Interviewer: A lysine stands in a loop at the edge of this site on 5-formyltetrahydrofolate cyclo-ligase from Clostridiaceae, near the enzyme's final strand and a helix. Here is the target: MYKKTIRKDMLKIRNAFSEQEITQKSAVMWEILMQTDVYQKADIIFTYVSAHKEAKTTPFFDKIWHDGKKIAVPIIEENRNMDFVYLNDIAELTESKWGIAEPKRENSTIILPTEKSLFVVPALAIDKKGNRIGYGRGYYDTYFSKVNCGFKMGFLFSAQQLEEIEILQNTDAVLDGIVTEKAVTILS

And the starting design, a 68-residue minibinder: MREIEIIYRLENGGFLRLRFNPETRELPARADKPPVDRDELLELIAEALRLYDLDDVDIIVDGTFRVR

Co-folded model of the target and the binder:
């Protein structure tokens, strides 16, 4: 299956959703995720900072902190590697050169996941086995090739699910579960 | 085969949890806020079975389910 074609098709589908639909679907996604043992046992949520028509994350950060959990968000280094740093307040986010909101680097410490870490991973498509298609920049695949710890949940709308994604490279990370507005599925 | 857990949000505001055990081939179905609409329950179970190609499955519905 052509990844480039799938990305284009999934972006069209997602971009057709209204802001209201995205907000409602995102709220349901977090509501179900927060009922899982994986979320409840997690100490740190490693999450992307949502933008554009992505399933929303940032409106739910206050609830995550209220649940007694820490939040880690991505930073993109000058060498284009991705790392994660703590976020203590939404106000710490500033827009980066790449259009991705990230914390100020002066007070940032790179953190590594543990067995009690939950990753909320963005994707344009995912199949029933946890294979995913991202935005084509390889940040998460590169990151997970170096750091293989924590529970990885794909976070996308149900319309972006596919029956099967043909795997062309063994370097792509396989997710441990899938969060959509219809259901959360945990694959063990 | 994998253990699969699926959690659906129900129309009544509760959650339906399905947990497939590949060793026993049982699929316990549990809801936290009875009563659960019977047609909704059956539809969600059928969807889960189809989506993950689960056959020869013993569906276990405990006594906490009440239908309207």
């Amino acid at each position: 299956m052509y990844k480039k074609t799938i990305r284009k098709d999934m972006l069209k589908i997602r971009n057709a959703f209204s802001e209201q639909e995205i907000t409602q679907k995102s709220a349901v996604m977090w509501e179900i995720l927060m009922q899982t043992d994986v979320y409840q046992k997690a100490d740190i949520i490693f999450t992307y900072v949502s933008a554009h028509k992505e399933a929303k994350t940032t409106p739910f950060f206050d609830k995550i902190w209220h649940d007694g959990k820490k939040i880690a968000v991505p930073i993109i280094e000058e060498n284009r590697n991705m790392d994660f740093v703590y976020l203590n307040d939404i106000a710490e986010l500033t827009e980066s050169k790449w259009g991705i909101a990230e914390p100020k680097r002066e007070n940032s410490t790179i953190i590594l996941p543990t067995e009690k870490s939950l990753f909320v991973v963005p994707a344009l498509a995912i199949d029933k086995k946890g294979n995913r298609i991202g935005y084509g920049r390889g940040y998460y695949d590169t990151y997970f090739s170096k750091v293989n710890c924590g529970f990885k949940m794909g976070f996308l709308f149900s319309a972006q699910q596919l029956e099967e994604i043909e795997i062309l490279q063994n370097t792509d990370a396989v997710l441990d579960g899938i969060v959509t507005e219809k259901a959360v599925t945990i694959l063990s | 085969m994998r253990e699969i857990e699926i959690i659906y949000r129900l129309e009544n505001g509760g959650f339906l949890r399905l947990r497939f055990n590949p060793e026993t081939r049982e699929l316990p179905a549990r809801a936290d806020k009875p009563p659960v609409d019977r047609d909704e329950l059956l539809e969600l179970i059928a969807e889960a079975l189809r989506l993950y190609d689960l056959d020869d499955v013993d569906i276990i519905v405990d006594g906490t389910f009440r239908v309207r």

How do they meet?

Designer: That lysine is the target's Lys128, which touches binder Leu51, Tyr52 and Asp53. The binder's first strand pairs with the target's backbone at Val184 and Ile186, while binder Arg9, Phe15 and Arg17 reach the helix around Glu31, Ile32 and Gln35. Every structure and outcome here is computed, and none is measured.

Interviewer: If F15G/E47S/L51M were the only difference from the starting design, would binding remain the same?

Designer: No, it is predicted to fall sharply, with no reliable bound arrangement. Binder Phe15 normally covers target Glu31, Ile32 and Gln35, and glycine has no side chain to offer. That is a plausible cause, but binder Leu51, against target Lys128, and Glu47, grazing target Lys182, change too.

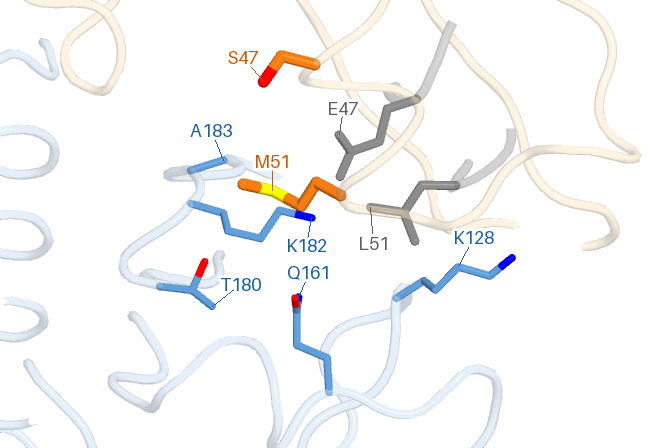
L51M and E47S laid onto the earlier pose near target Lys128 and Lys182, with old side chains gray, new ones orange and target residues blue. In every panel, a dashed line is a polar contact in that particular model; only those that persist from model to model count as bonds in the text.

Interviewer: How would R2V/I7Y/Y52W change engagement with the target?

Designer: Predicted engagement weakens greatly, and the complex becomes uncertain. In the incumbent, meaning the best design so far, Arg2 hydrogen-bonds to the backbone of target Lys129, Ile7 rests on Ile32 and Thr36, and Tyr52 hydrogen-bonds to Thr185. With all three altered, the blame cannot be divided.

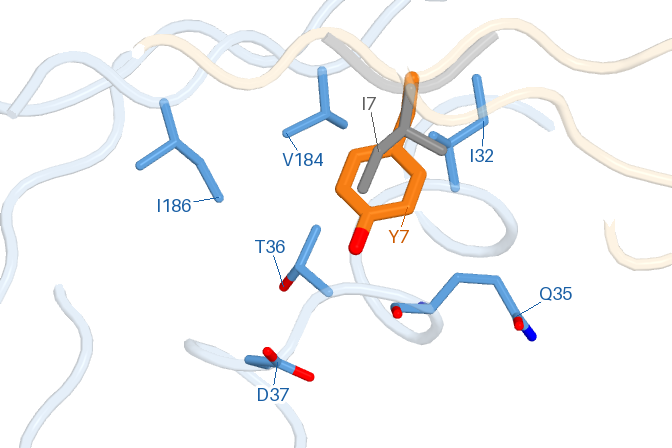
I7Y laid onto the earlier pose near target Ile32, Thr36 and Val184.

Interviewer: Is binding gained or reduced with I7T?

Designer: Gained, by prediction, so this mutant becomes the incumbent. Threonine keeps the packing on target Ile32 and the backbone bond to Val184, but leaves Thr36. Binder Glu5 now leans on target Ile186, and binder Arg17 loses its bond to Gln35's backbone. These shifts don't clearly explain the gain.

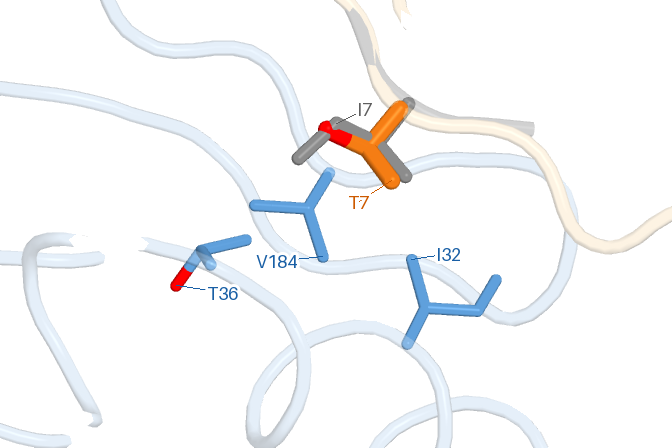
I7T beside target Ile32, Thr36 and Val184.

Interviewer: Does E3A/R17V/Y52K weaken or strengthen binding?

Designer: It weakens predicted binding severely. Binder Ala3 keeps the backbone bond to target Ser188, but Val17 cannot make the salt bridge that Arg17 now has with target Asp37, and binder Arg2 releases Lys129. Lys52 still touches target Thr185, without tyrosine's hydrogen bond or its contact with Lys128. Putting one positive charge near another may add to the cost.

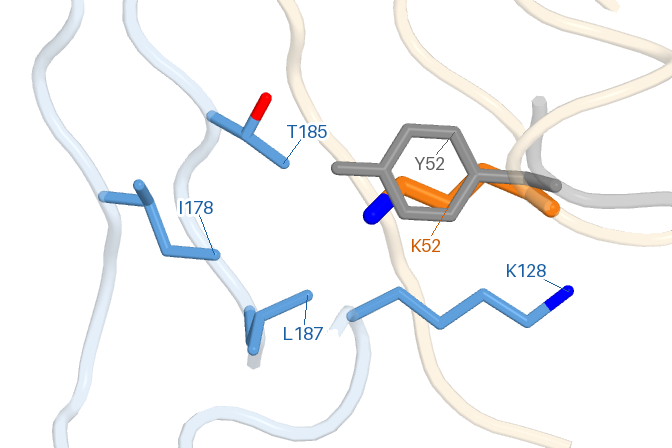
Y52K among target Lys128, Thr185 and Leu187.

Interviewer: If I6F/T7V/R17F were the only difference from the incumbent, would binding remain the same?

Designer: No, it is expected to increase, and all three carry forward. Binder Phe6 and Val7 keep their predecessors' contacts, with target Thr185 and with Ile32 and Val184 respectively. Phe17 trades the salt bridge for packing on target Gln35. Binder Tyr52 moves its hydrogen bond from Thr185 to the backbone of Lys128 and reaches Leu187, whose backbone now holds binder Arg2. Better nonpolar fit may help, though no substitution is isolated.

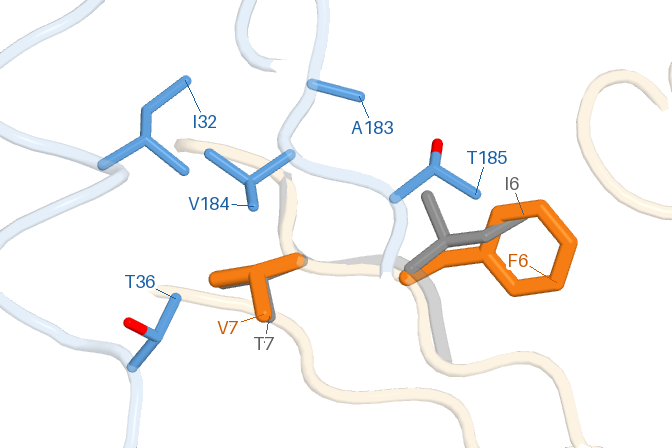
T7V and I6F near target Ile32, Val184 and Thr185.

Interviewer: How would E3I/E5D/P35T change engagement?

Designer: Modelled engagement strengthens, giving a new incumbent. Binder Ile3 and Asp5 preserve the backbone bonds to target Ser188 and Ile186, although the shorter Asp5 no longer packs on Ile186. Binder position 35 has no lasting contact before or after. The contacts leave this improvement unexplained.

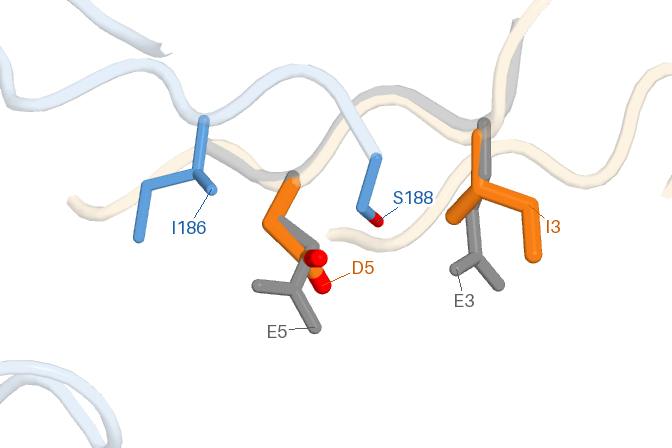
E5D and E3I alongside target Ile186 and Ser188.

Interviewer: Is binding gained or reduced with R9M/L51K/Y52M?

Designer: Heavily reduced in the prediction, which finds no dependable placement. Methionine cannot reproduce binder Arg9's salt bridge to target Glu31, or Tyr52's ring and hydroxyl. Binder Leu51, by now only brushing target Lys128 and Thr185, also turns positive. Any of these could contribute.

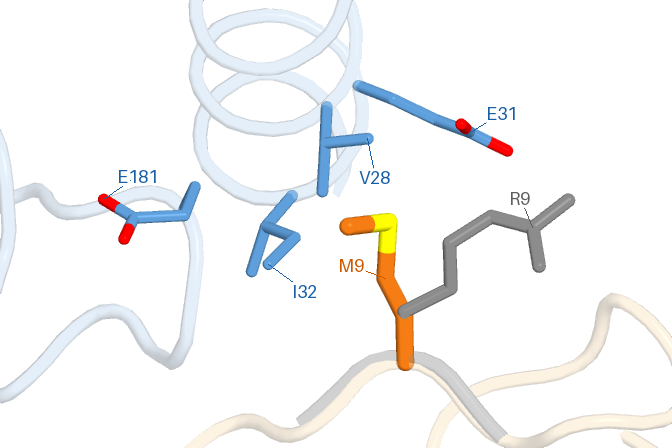
R9M laid onto the earlier pose near target Val28, Glu31 and Ile32.

Interviewer: Does Y8V weaken or strengthen binding?

Designer: It weakens computed binding greatly, all by itself. Binder Tyr8 lies on target Ala183, whereas valine only skims Ala183, Lys182 and Ile32. Elsewhere, binder Phe17 leaves Gln35 and Asp53 loses its salt bridge to Lys128. I infer that covering so small a residue takes a large side chain, which helps seat the whole binder.

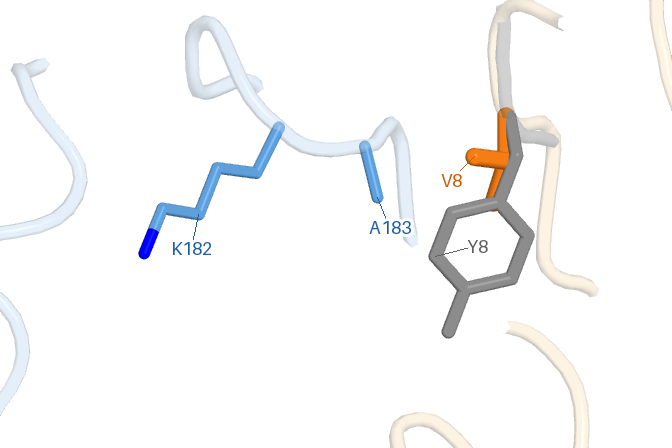
Y8V beside target Lys182 and Ala183.

Interviewer: If R2N/I3V/D53N were the only difference, would binding remain the same?

Designer: Yes, it is predicted to stay about level, so the incumbent stands. Binder Asn2 lies against target Leu187 and Ser188 without arginine's hydrogen bond, and Val3 keeps the backbone pairing. Asn53 gives up the salt bridge to target Lys128 but also removes a negative charge near Glu163, so those effects may cancel.

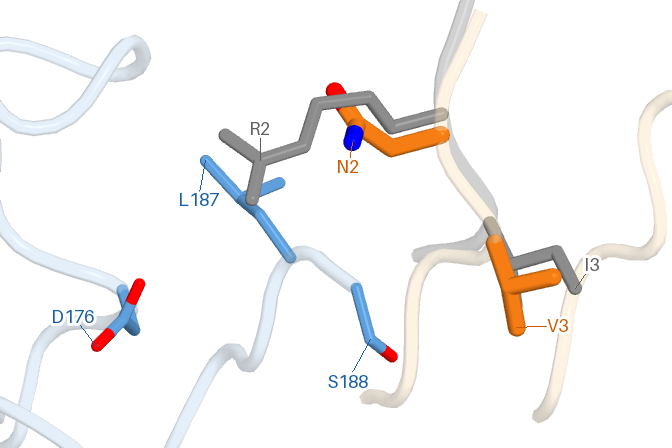
R2N and I3V near target Asp176, Leu187 and Ser188.

Interviewer: How would Y8V/F17T/Y52W change engagement?

Designer: Expected engagement weakens drastically, with no trustworthy complex. Y8V is already costly alone and may be enough. Replacing binder Phe17 on target Gln35 and Tyr52 by Lys128 does not rescue it.

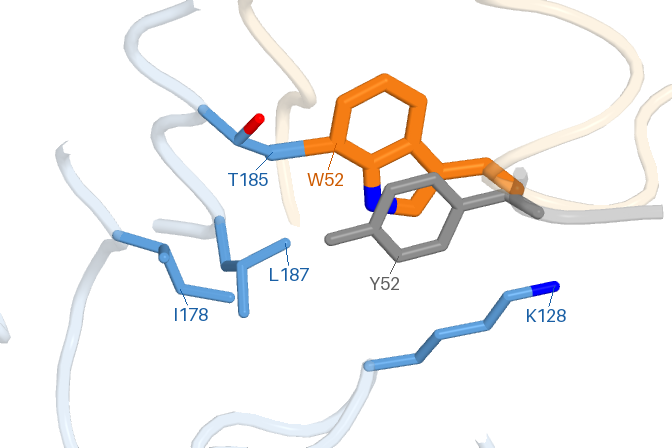
Y52W among target Lys128, Thr185 and Leu187.

Interviewer: Is binding gained or reduced with R2K?

Designer: Neither; the prediction is roughly unchanged, and we keep arginine. Binder Lys2 touches target Leu187 and Ser188 but drops the hydrogen bond to Leu187's backbone. Since the asparagine mutant also manages without it, that bond seems dispensable.

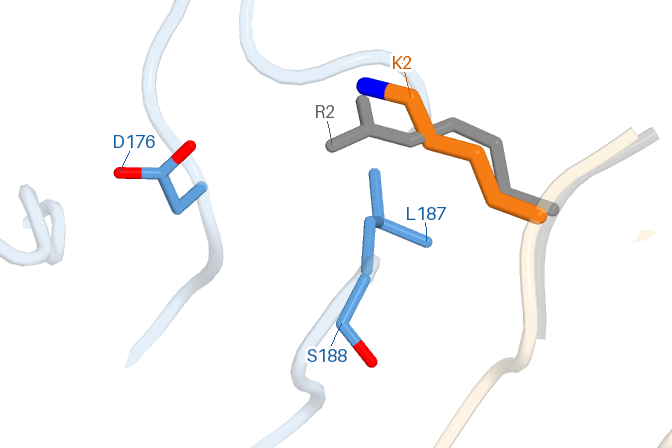
R2K near target Asp176, Leu187 and Ser188.

Interviewer: Does R2A/I3R/R9H weaken or strengthen binding?

Designer: It weakens modelled binding sharply, leaving the binder's position unresolved. Histidine is shorter than binder Arg9 and mostly neutral, so probably a poor partner for target Glu31. But the binder's contacts with target Leu187 and Ser188, from positions 2 and 3, may suffer too.

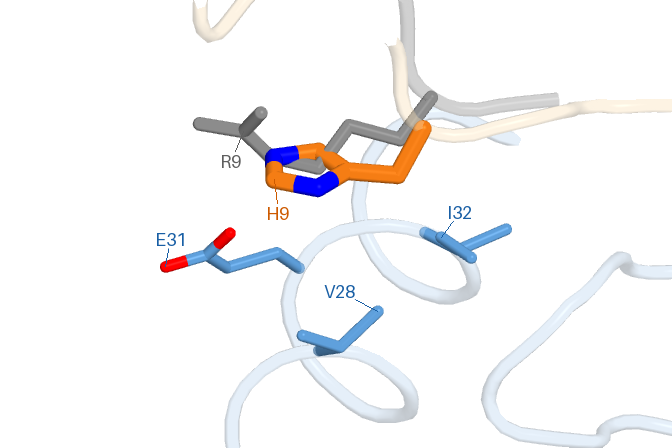
R9H facing target Val28, Glu31 and Ile32.

Interviewer: If D5V/Y8R/F15L were the only difference, would binding remain the same?

Designer: No, a large decrease is predicted, without a credible docked structure. The binder gives up aromatic rings on target Ala183 and on the helix, and changes the residue paired with Ile186. Arginine's length might not replace tyrosine's flat face, though this mutant cannot establish that.

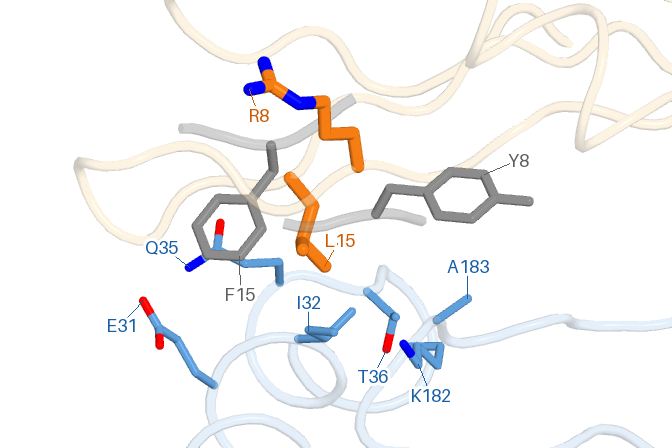
F15L and Y8R laid onto the earlier pose near target Glu31, Ile32, Gln35 and Ala183.

Interviewer: How would R9N/L51F/Y52W change engagement?

Designer: Computed engagement weakens steeply, and no binding mode is convincing. Binder Asn9 lacks the charge to pair with target Glu31, while bulkier residues at 51 and 52 may crowd the area around Lys128. Tryptophan has fared badly each time, but never as a lone substitution.

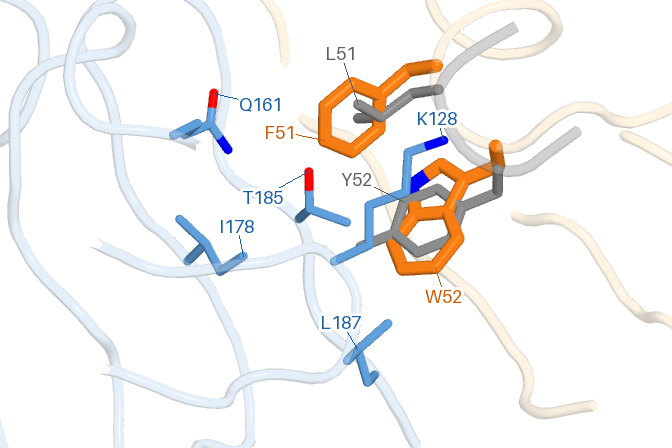
Y52W and L51F near target Lys128, Thr185 and Leu187.

Interviewer: Is binding gained or reduced with V7Y?

Designer: Neither; predicted binding is about the same, and valine stays. Binder Tyr7 keeps the backbone bond to target Val184 and rests on Thr36 instead of Ile32, while binder Phe17 loses Gln35. So a ring fits here, suggesting that tyrosine alone does not explain the drop with R2V/I7Y/Y52W.

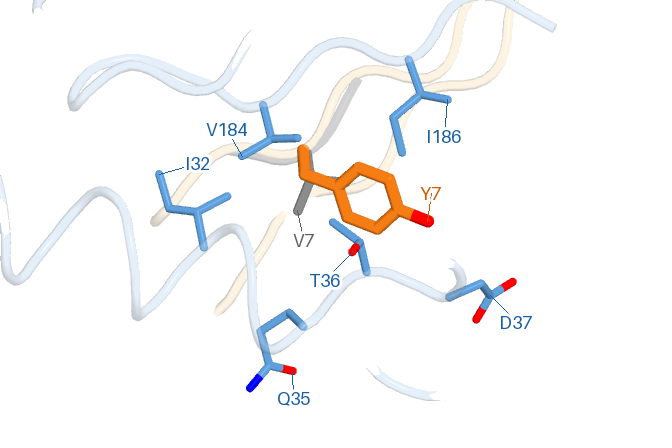
V7Y near target Ile32, Gln35, Thr36 and Val184.

Interviewer: Does P28I/A29V/L51A weaken or strengthen binding?

Designer: It strengthens predicted binding, and this mutant takes over. Binder positions 28 and 29 make no persistent target contact either way, and Ala51 just grazes target Lys128, no longer reaching Thr185. Isoleucine and valine suit strands, so they might steady the binder's third strand, but the interface offers no explanation.

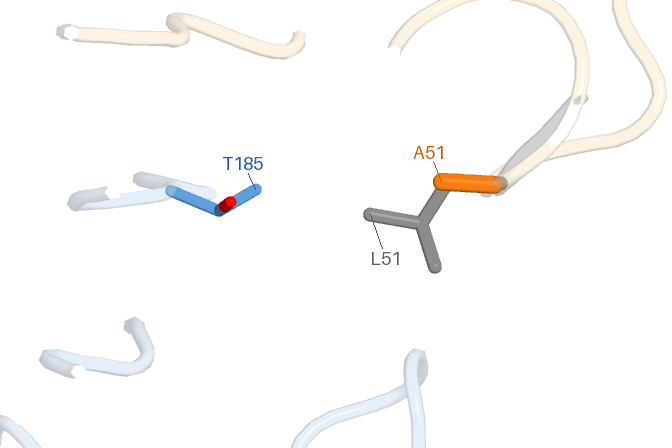
L51A near target Thr185.

Interviewer: If A51L/Y52A/D53M were the only difference, would binding remain the same?

Designer: No, it is expected to decrease greatly. Binder Ala52 loses all of tyrosine's contacts with target Lys128, Thr185 and Leu187, and Met53 loses the salt bridge. The restored Leu51 hardly touches, and a new salt bridge from binder Arg2 to target Asp176 does not compensate. Since the Asn53 mutant tolerates losing its charge, Tyr52 is the likelier cause.

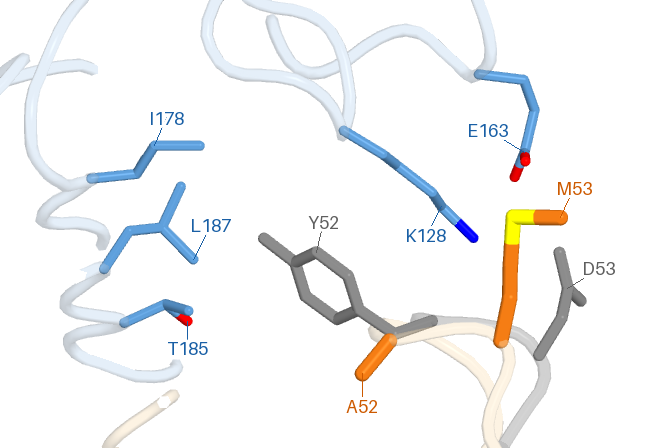
Y52A and D53M near target Lys128, Glu163, Thr185 and Leu187.

Interviewer: Which design is best overall?

Designer: The one carrying E3I/E5D/I6F/I7V/R17F/P28I/A29V/P35T/L51A. It is predicted to bind far better than the start, with a confidently modelled interface. Its sequence is: MRIIDFVYRLENGGFLFLRFNPETRELIVRADKPTVDRDELLELIAEALRAYDLDDVDIIVDGTFRVR

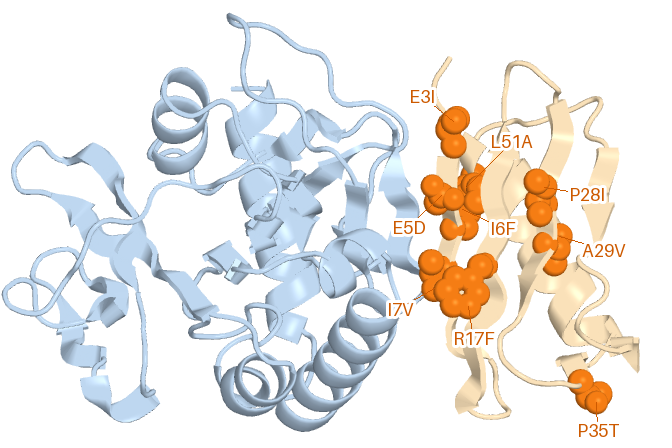
The final complex, with the target pale blue, the binder pale orange and side chains that differ from the start as orange spheres.

Interviewer: What does this target want from a binder?

Designer: The predictions favor a strand whose positions 3, 5 and 7 pair with the backbone of target Ser188, Ile186 and Val184, with hydrophobic Ile4 and Phe6 against Leu187 and Thr185. Side chains at binder positions 2, 3 and 7 have some latitude.

They favor a large ring at binder position 8 over target Ala183, the clearest result from a single substitution. On evidence from combined substitutions, they also favor Tyr52 against target Lys128, Thr185 and Leu187, Arg9 paired with Glu31, and Phe15 and Phe17 on the helix. Alanine suffices at binder position 51, and Asp53's charge appears optional.

What they disfavor is shrinking Tyr8 to valine, along with every combination tried that replaces Arg9, Phe15 or Tyr52.